# Design review: a minibinder against single-stranded DNA-binding protein

The target is single-stranded DNA-binding protein from Morganellaceae.

Target sequence: MADMNQCNFTGRIGSLELRYIPNGSAIMQFSLAIGESRKDDNGQWIDKTTWVRCEAWGGSAEYMDRNAQKGTQVRITAKVEVKEWEDKQTGQKRSSTIFKTKEIQILGNRKESNSNQAGSQQPARQPQQSQQQTPQNEPPMDWDDQEIPF

Starting binder: SSPESPEEMLEEMGMTPEELLAFMRDQERRLREAEAAGASPEAIEFYAEFYEYYRELFEDVLERLEARAAQ

The two are predicted to dock like this:
């Protein structure tokens, strides 16, 4: 009856933004950089990056907000959704694709925190408890224009 | 599941039409703020692409809601 619609990616988070709808549900909109490497003619490794647009909803969005940031490596399982339309001014066909995350697993923060930076970089990892004080969305009511530039 | 009406899609997302309207207004505001702040083209594209996706996906629902609000 229904076809399968499932994508699996690993990649590094680019931009991410947490939002709430009026009923209190959380939505994390983020970009994911999916890299591959190959050698060039000089024997040097070169990288190619594919960017995809993703969303996570509810508990997954809040989980990402607490545990992920730009550069965090993740694995996701997602459903692809595509909307196509015609640009009313130019007549050109347009499309937009979003990957709706079903499952997410943080890969980079846990596996690499002890390997090098974490040894003496605990301030970079451990002091993140202070992050709860300055999260831009932490006090939404207090985010007046004065809250500011973060 | 099969392709469905915009209303069924909203139900799957857990949103009422009014919640969709609020969500769209928030997305548009963030896009406008990024433009006003002179954000990079890449940052503006990030906001714009999510906004356009939902605007086009729910165009008919949003038009009906906007027409009711204008009454």
């Amino acid at each position: 009856m229904a076809d399968m619609n499932q994508c699996n990616f690993t990649g590094r988070i680019g931009s991410l933004e947490l939002r709430y709808i009026p009923n209190g549900s959380a939505i994390m909109q983020f970009s994911l950089a999916i890299g591959e490497s190959r050698k060039d003619d000089n024997g040097q490794w070169i990288d190619k990056t594919t960017w995809v647009r993703c969303e996570a909803w509810g508990g997954s969005a809040e989980y990402m907000d607490r545990n992920a940031q730009k550069g965090t490596q993740v694995r996701i399982t997602a459903k692809v959704e595509v909307k196509e339309w015609e640009d009313k001014q130019t007549g050109q066909k347009r499309s937009s694709t979003i990957f709706k995350t079903k499952e997410i697993q943080i890969l980079g923060n846990r596996k690499e925190s002890n390997s090098n930076q974490a040894g003496s970089q605990q301030p970079a990892r451990q002091p993140q408890q202070s992050q709860q004080q300055t999260p831009q969305n932490e006090p939404p009511m207090d985010w007046d224009d004065q809250e500011i530039p973060f | 599941s099969s392709p469905e009406s915009p209303e069924e899609m909203l139900e799957e997302m857990g949103m009422t039409p009014e919640e969709l309207l609020a969500f769209m207004r928030d997305q548009e505001r963030r896009l406008r703020e990024a433009e006003a702040a002179g954000a990079s083209p890449e940052a503006i594209e990030f906001y714009a692409e999510f906004y356009e996706y939902y605007r086009e996906l729910f165009e008919d629902v949003l038009e009906r809601l906007e027409a009711r609000a204008a009454q």

All structures and binding effects described here, however plausible, are computed predictions rather than measurements.

## Lysine at position 50

Lysine in place of Phe50, on the binder's third helix, is far inferior by the score to the starting design. The phenylalanine rests against the target's strands at Gln29, Arg53, Cys54, Glu55 and Ile98. The mutant cannot be placed reliably on the target, perhaps because it trades a broad ring for a positive charge beside target Arg53.

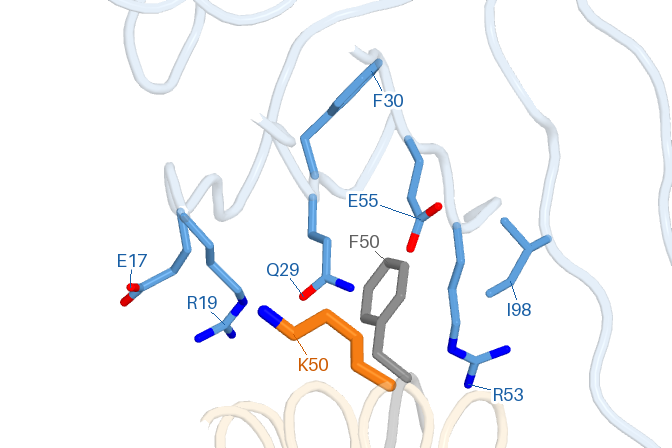
Lysine (orange) in place of Phe50 (gray), laid onto the earlier pose, with target residues including Gln29, Arg53 and Ile98 in blue. Only one of the repeated predictions is pictured each time, with dashes for its possible hydrogen bonds; the text goes by what most predictions agree on, which may be fewer bonds.

## Histidine at 27 and methionine at 55

With histidine in place of Gln27 and methionine in place of Arg55, the binder is inferior by the score. On helix 2, Gln27 hydrogen-bonds to target Gln29, whereas histidine bonds to target Arg19, and the pose shifts. Binder position 55, on helix 3, makes no lasting contact in either form. Neither edit can be blamed alone.

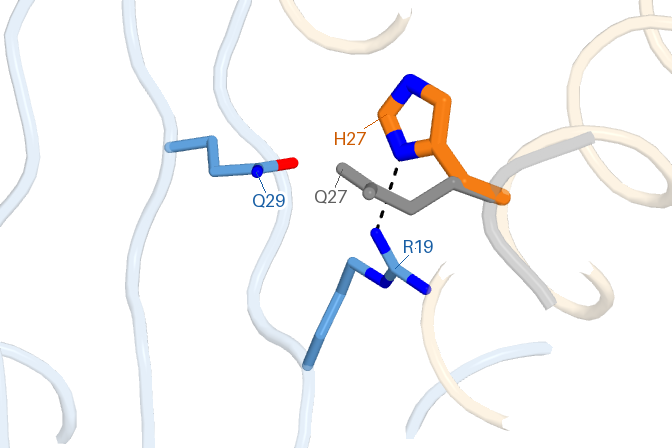
Histidine in place of Gln27 near target Arg19 and Gln29, with the old binder laid onto the new pose.

## Phenylalanine at 51

Phenylalanine in place of Tyr51, on helix 3, gives a mutant inferior by the score to the starting design. Neither ring touches the target steadily. The pose shifts, but no direct contact explains the result.

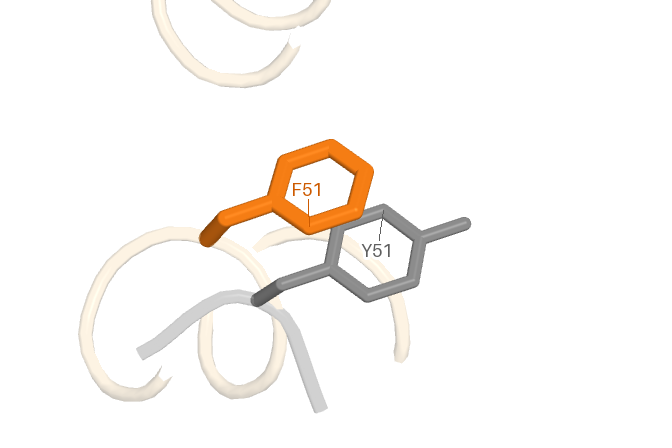
Phenylalanine in place of Tyr51, with no target residue close enough to draw.

## Serine at 39

Serine in place of Ala39 leaves the score about level and is not kept. This binder loop position stays off the interface, although nearby Glu42 gains a contact with target Phe150.

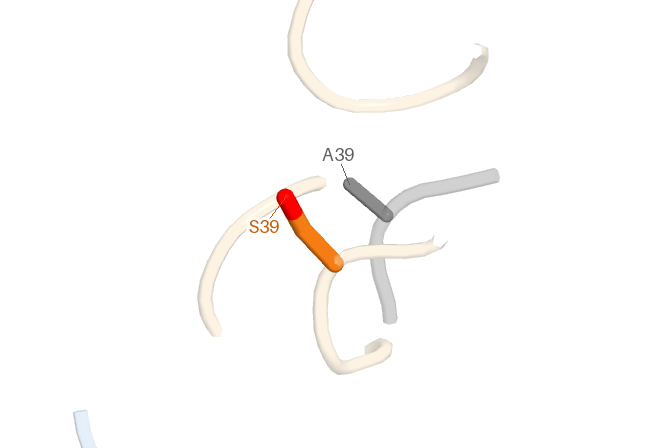
Serine in place of Ala39, with no target residue within drawing range.

## Tyrosine at 23

By the score, tyrosine in place of Phe23 on helix 2 is inferior. Phenylalanine lies against target Arg19, Ile21 and Ile27; tyrosine keeps only Ile21, and binder Gln27 loses its hydrogen bond to target Gln29. The added hydroxyl may fit poorly on this largely nonpolar patch.

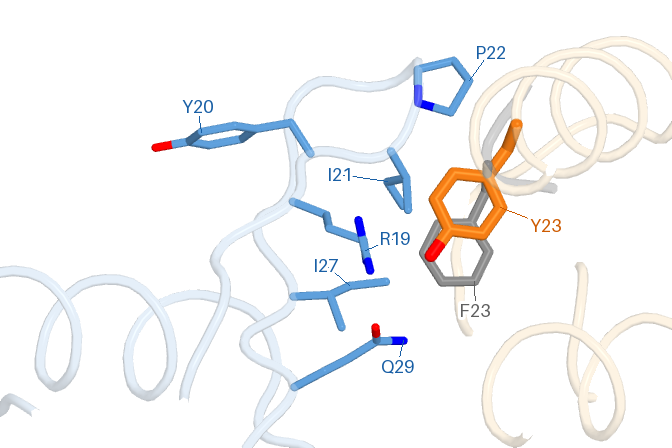
Tyrosine in place of Phe23, beside target Arg19, Ile21 and Ile27.

## Arginine at 13 and 45

Arginine in place of both Met13 and Glu45 is superior by the score, and this mutant becomes the running best. On helix 1, Met13 touches only target Trp57. Arginine keeps that contact, forms salt bridges with target Glu55 and Glu81, and lies against target Lys100 despite their like charges. Binder Glu12 also gains salt bridges to target Lys79 and Lys100.

On helix 3, Glu45 has no steady partner, and Arg45 only grazes target Pro149 and Phe150. The contacts point toward position 13, but this mutant cannot separate the two edits.

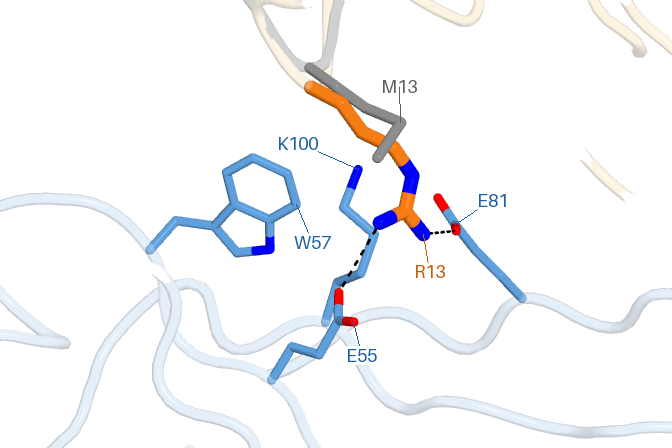
Arginine in place of Met13, among target Glu55, Trp57, Glu81 and Lys100.

## Aspartate at 57

Aspartate in place of Leu57, on helix 3, is far inferior by the score to the running best. Leucine only brushes target Lys83, while aspartate forms a salt bridge with it. However, binder Glu12 loses its bridge to target Lys79, and binder Arg13 its bridge to target Glu81. The added charge may upset the surrounding ion pairs.

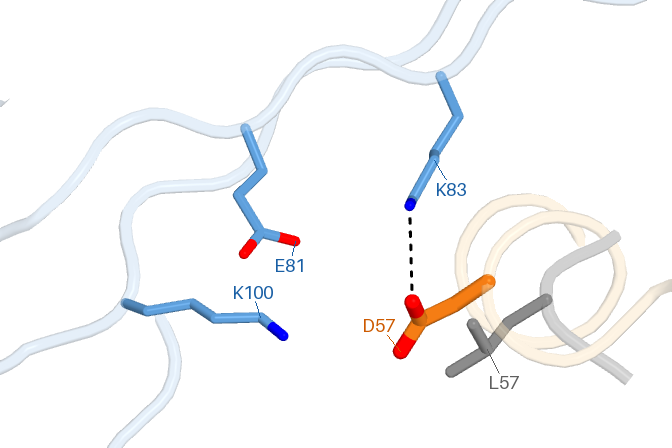
Aspartate in place of Leu57, near target Glu81, Lys83 and Lys100.

## Glutamine at 30

Glutamine in place of Arg30, on helix 2, scores about the same as the running best and is not carried forward. Arginine pairs with target Glu17 but sits near the positive target Arg19; glutamine hydrogen-bonds to both. Relief from repulsion plausibly offsets the lost salt bridge.

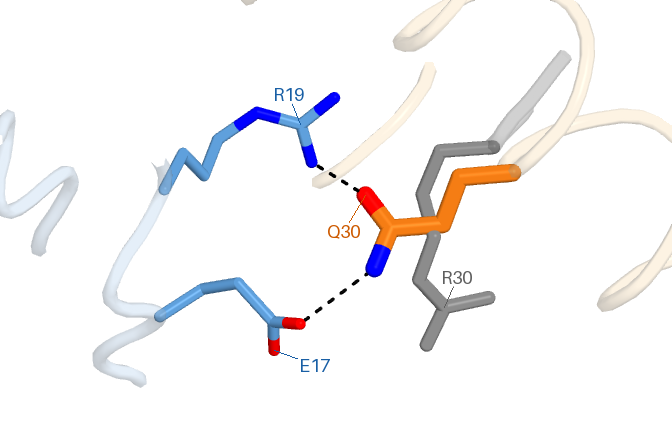
Glutamine in place of Arg30, with target Glu17 and Arg19.

## Leucine at 50

The mutant with leucine in place of Phe50 is inferior by the score. Leucine still meets target Gln29 and Arg53 but no longer reaches Glu55 or Ile98. Nonpolar character alone seems insufficient here without the breadth of the ring.

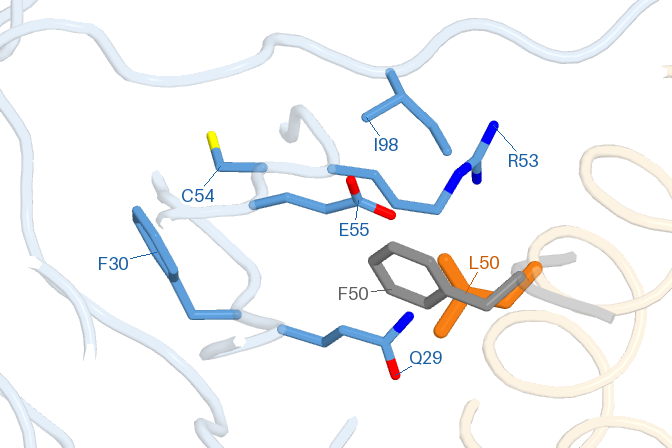
Leucine in place of Phe50, with target Gln29, Arg53, Glu55 and Ile98.

## Glutamine at 46

Glutamine in place of Phe46, on helix 3, proves inferior by the score. The ring spreads over target Ser15, Gln29, Phe30, Ser31 and Phe150, whereas glutamine only hydrogen-bonds to Ser15. That polar link probably cannot repay the lost packing.

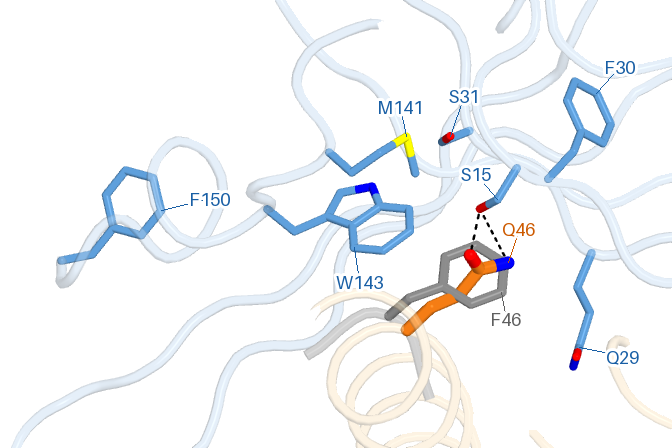
Glutamine in place of Phe46, near target Ser15, Gln29, Phe30, Ser31 and Phe150.

## Aspartate at 53 and leucine at 56

Together, aspartate in place of Tyr53 and leucine in place of Glu56, both on helix 3, are inferior by the score. Tyrosine hydrogen-bonds to target Glu81 and lies along Lys83, Ser96 and Ile98. Aspartate gives up Glu81 and Lys83, bonding instead to target Arg53 and Ser96. Leucine retains the glutamate's contact with target Trp85 but exchanges Lys83 for Ser96. Either edit could account for the decline.

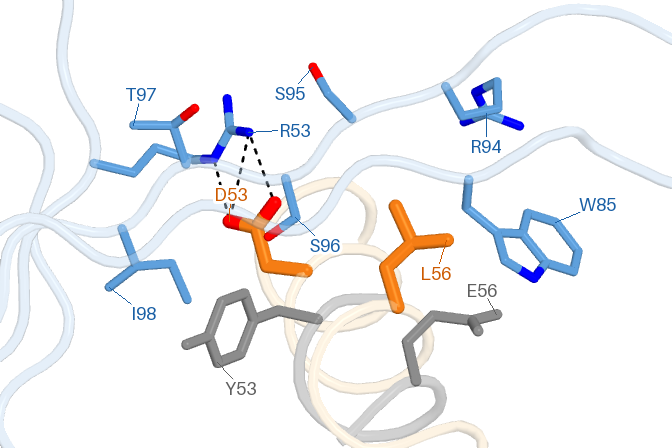
Aspartate in place of Tyr53 and leucine in place of Glu56, with target Arg53, Trp85, Ser96 and Ile98.

## Phenylalanine at 51, alongside the arginines

Phenylalanine in place of Tyr51, now in the binder carrying Arg13 and Arg45, is superior by the score and joins the running best. Position 51 still has no steady target contact. Elsewhere, binder Glu4 gains a salt bridge to target Lys79, binder Asp60 loses one to target Lys83, and binder Phe50 trades target Glu55 for Cys54. These changes do not clearly explain the gain. Since the same edit is inferior in the starting design, its effect appears to depend on the surrounding sequence.

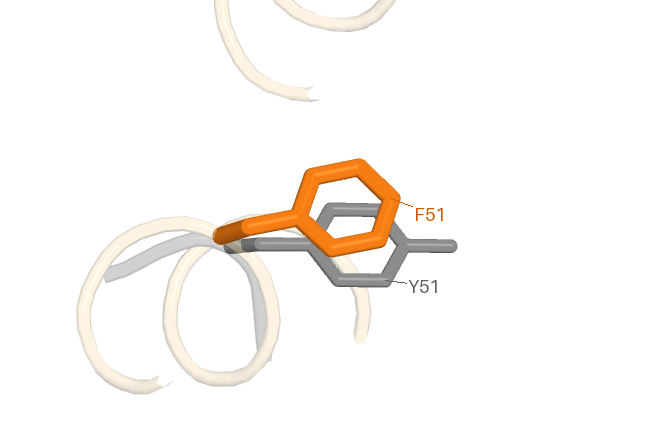
Phenylalanine in place of Tyr51, with no target residue near enough to show.

## Glutamine at 19 and 56

Glutamine in place of both Glu19 and Glu56 is inferior by the score to the new running best. On helix 2, position 19 keeps its contact with target Pro22 but loses Asn23, hydrogen bond included. Position 56 still touches target Lys83 and Trp85 and adds a hydrogen bond to the latter. Binder Glu59 loses its salt bridge to target Lys88. The losses may outweigh the gains, though each edit's share is unknown.

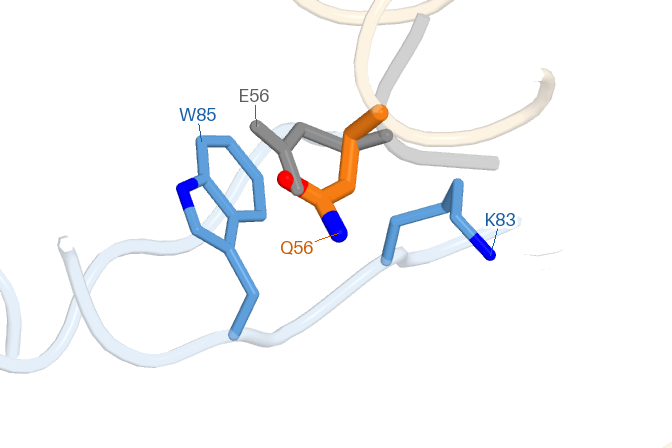
Glutamine in place of Glu56, beside target Lys83 and Trp85.

## Histidine at 50 and glutamine at 59

Histidine in place of Phe50 with glutamine in place of Glu59 makes a mutant far inferior by the score. The smaller, more polar ring holds target Gln29 and Arg53 but loses Cys54 and Ile98. Farther along helix 3, glutamine forfeits the salt bridge to target Lys88. Losing Ile98 echoes the leucine mutant at position 50, but both edits may contribute.

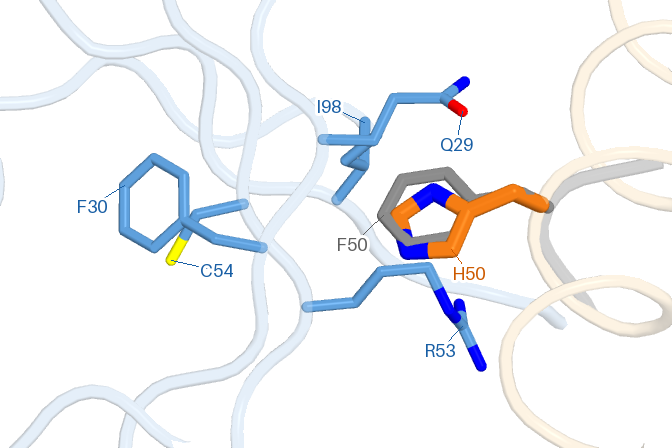
Histidine in place of Phe50, among target Gln29, Arg53, Cys54 and Ile98.

## Methionine at 13

Methionine in place of Arg13, restoring the starting residue, is far inferior by the score. Contact with target Trp57 survives, but the salt bridges to Glu55 and Glu81 disappear, as does the one between binder Glu12 and target Lys79. This mutant isolates position 13 and suggests that arginine's value lies in carrying a positive charge to the target's paired glutamates.

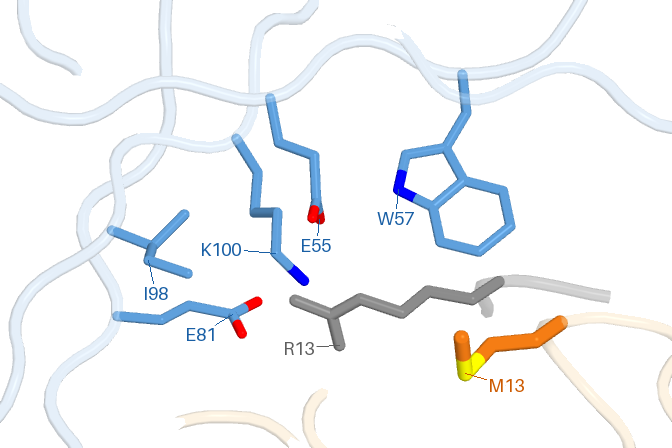
Methionine in place of Arg13, with target Glu55, Trp57, Glu81 and Lys100.

## Glutamine at 19

On its own, glutamine in place of Glu19 is inferior by the score. Glutamate touches target Pro22 and hydrogen-bonds to Asn23, while glutamine merely rests against Asn23. Both mutants with this edit lose that bond, so the carboxylate may be the better acceptor for this target loop.

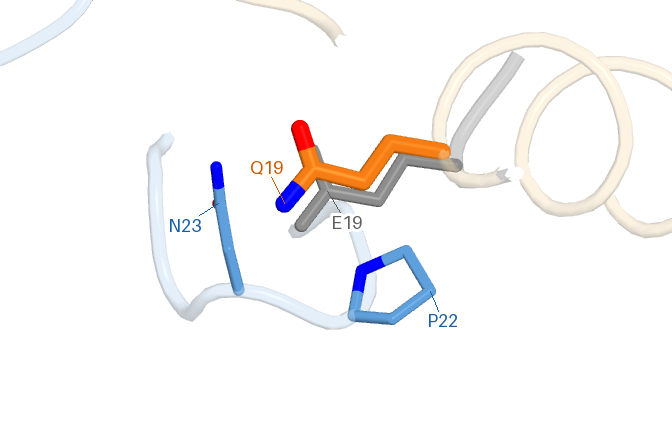
Glutamine in place of Glu19, next to target Pro22 and Asn23.

## Methionine at 13 and alanine at 45

With methionine in place of Arg13 and alanine in place of Arg45, the binder is far inferior by the score. The pose shifts, and the bridges to target Glu55 and Glu81 are again lost, although methionine keeps Trp57 and adds a backbone hydrogen bond to target Asn23. Alanine gives up only a glancing contact with target Phe150. Since the methionine edit alone causes a large drop, this says little about position 45.

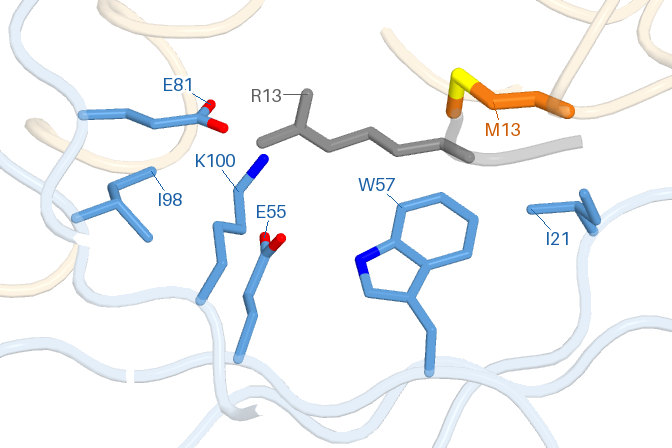
Methionine in place of Arg13, near target Ile21, Glu55, Trp57 and Glu81.

## Glutamate at 60

By the score, glutamate in place of Asp60 on helix 3 is inferior. Aspartate has no steady partner in the running best, and the longer side chain reaches target Lys83 to form a salt bridge. Meanwhile, binder Glu4 loses its bridge to target Lys79, and binder Phe46 and Tyr47 lose packing against target Gln29 and Glu17, respectively. Those losses may outweigh the new pair.

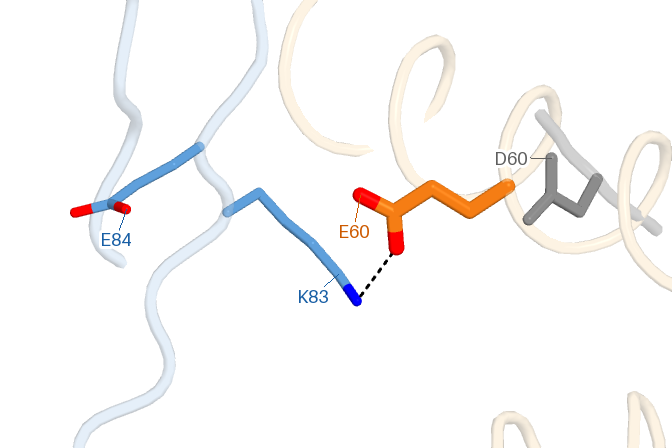
Glutamate in place of Asp60, near target Lys83 and Glu84.

## Tryptophan at 23

Tryptophan in place of Phe23 is far inferior by the score. The larger ring keeps target Ile21 and Ile27 and adds Arg19 and Gln29. Yet binder Glu4, Ala22 and Phe46 lose their respective contacts with target Lys79, Pro22 and Ser15. As with tyrosine, extra bulk here seems to disturb the fit elsewhere.

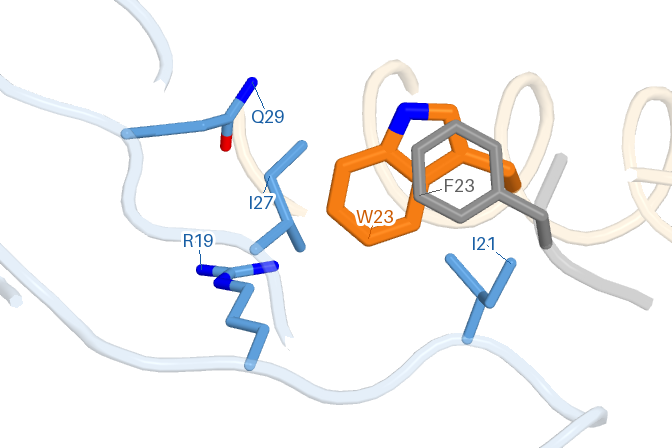
Tryptophan in place of Phe23, with target Arg19, Ile21, Ile27 and Gln29.

## The final design and what the target wants

The overall best carries arginine in place of Met13 and Glu45, and phenylalanine in place of Tyr51. It is far superior by the score to the starting design, and its interface is predicted with confidence.

Final binder: SSPESPEEMLEERGMTPEELLAFMRDQERRLREAEAAGASPEAIRFYAEFFEYYRELFEDVLERLEARAAQ

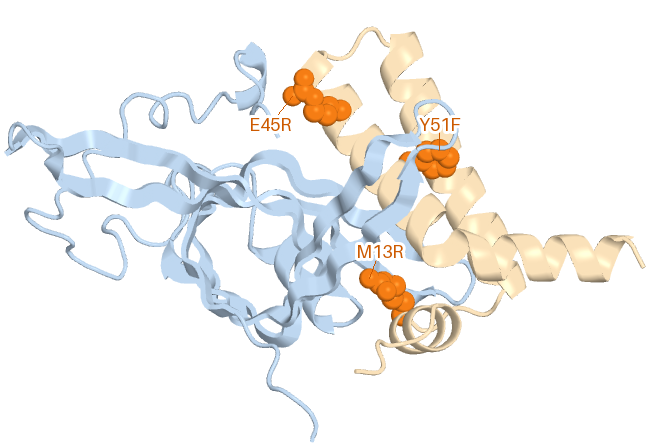
The whole final complex, with the target pale blue, the binder pale orange and the side chains that differ from the start as orange spheres.

The predictions favor aromatic side chains laid across the target's strands. Phenylalanine is preferred over every alternative tried at binder position 50, against target Gln29, Arg53 and Ile98; at 46, against target Ser15, Gln29 and Phe30; and at 23, against target Ile21 and Ile27. Binder Tyr53 extends this surface and hydrogen-bonds to target Glu81, though it is tested only in a paired edit.

Around these rings, the predictions favor well-placed charges. The clearest is binder Arg13, which bridges target Glu55 and Glu81 while touching Trp57. Glutamate suits binder position 19 beside target Asn23, and position 30 accepts arginine or glutamine. Binder Phe51 is favored only in the design with the added arginines, and the separate value of Arg45 remains unknown.

The predictions disfavor smaller or polar replacements at binder positions 46 and 50, larger rings at 23, and a return to methionine at 13. They also disfavor reaching for target Lys83 with aspartate at 57 or glutamate at 60, where each new salt bridge comes with the loss of existing contacts.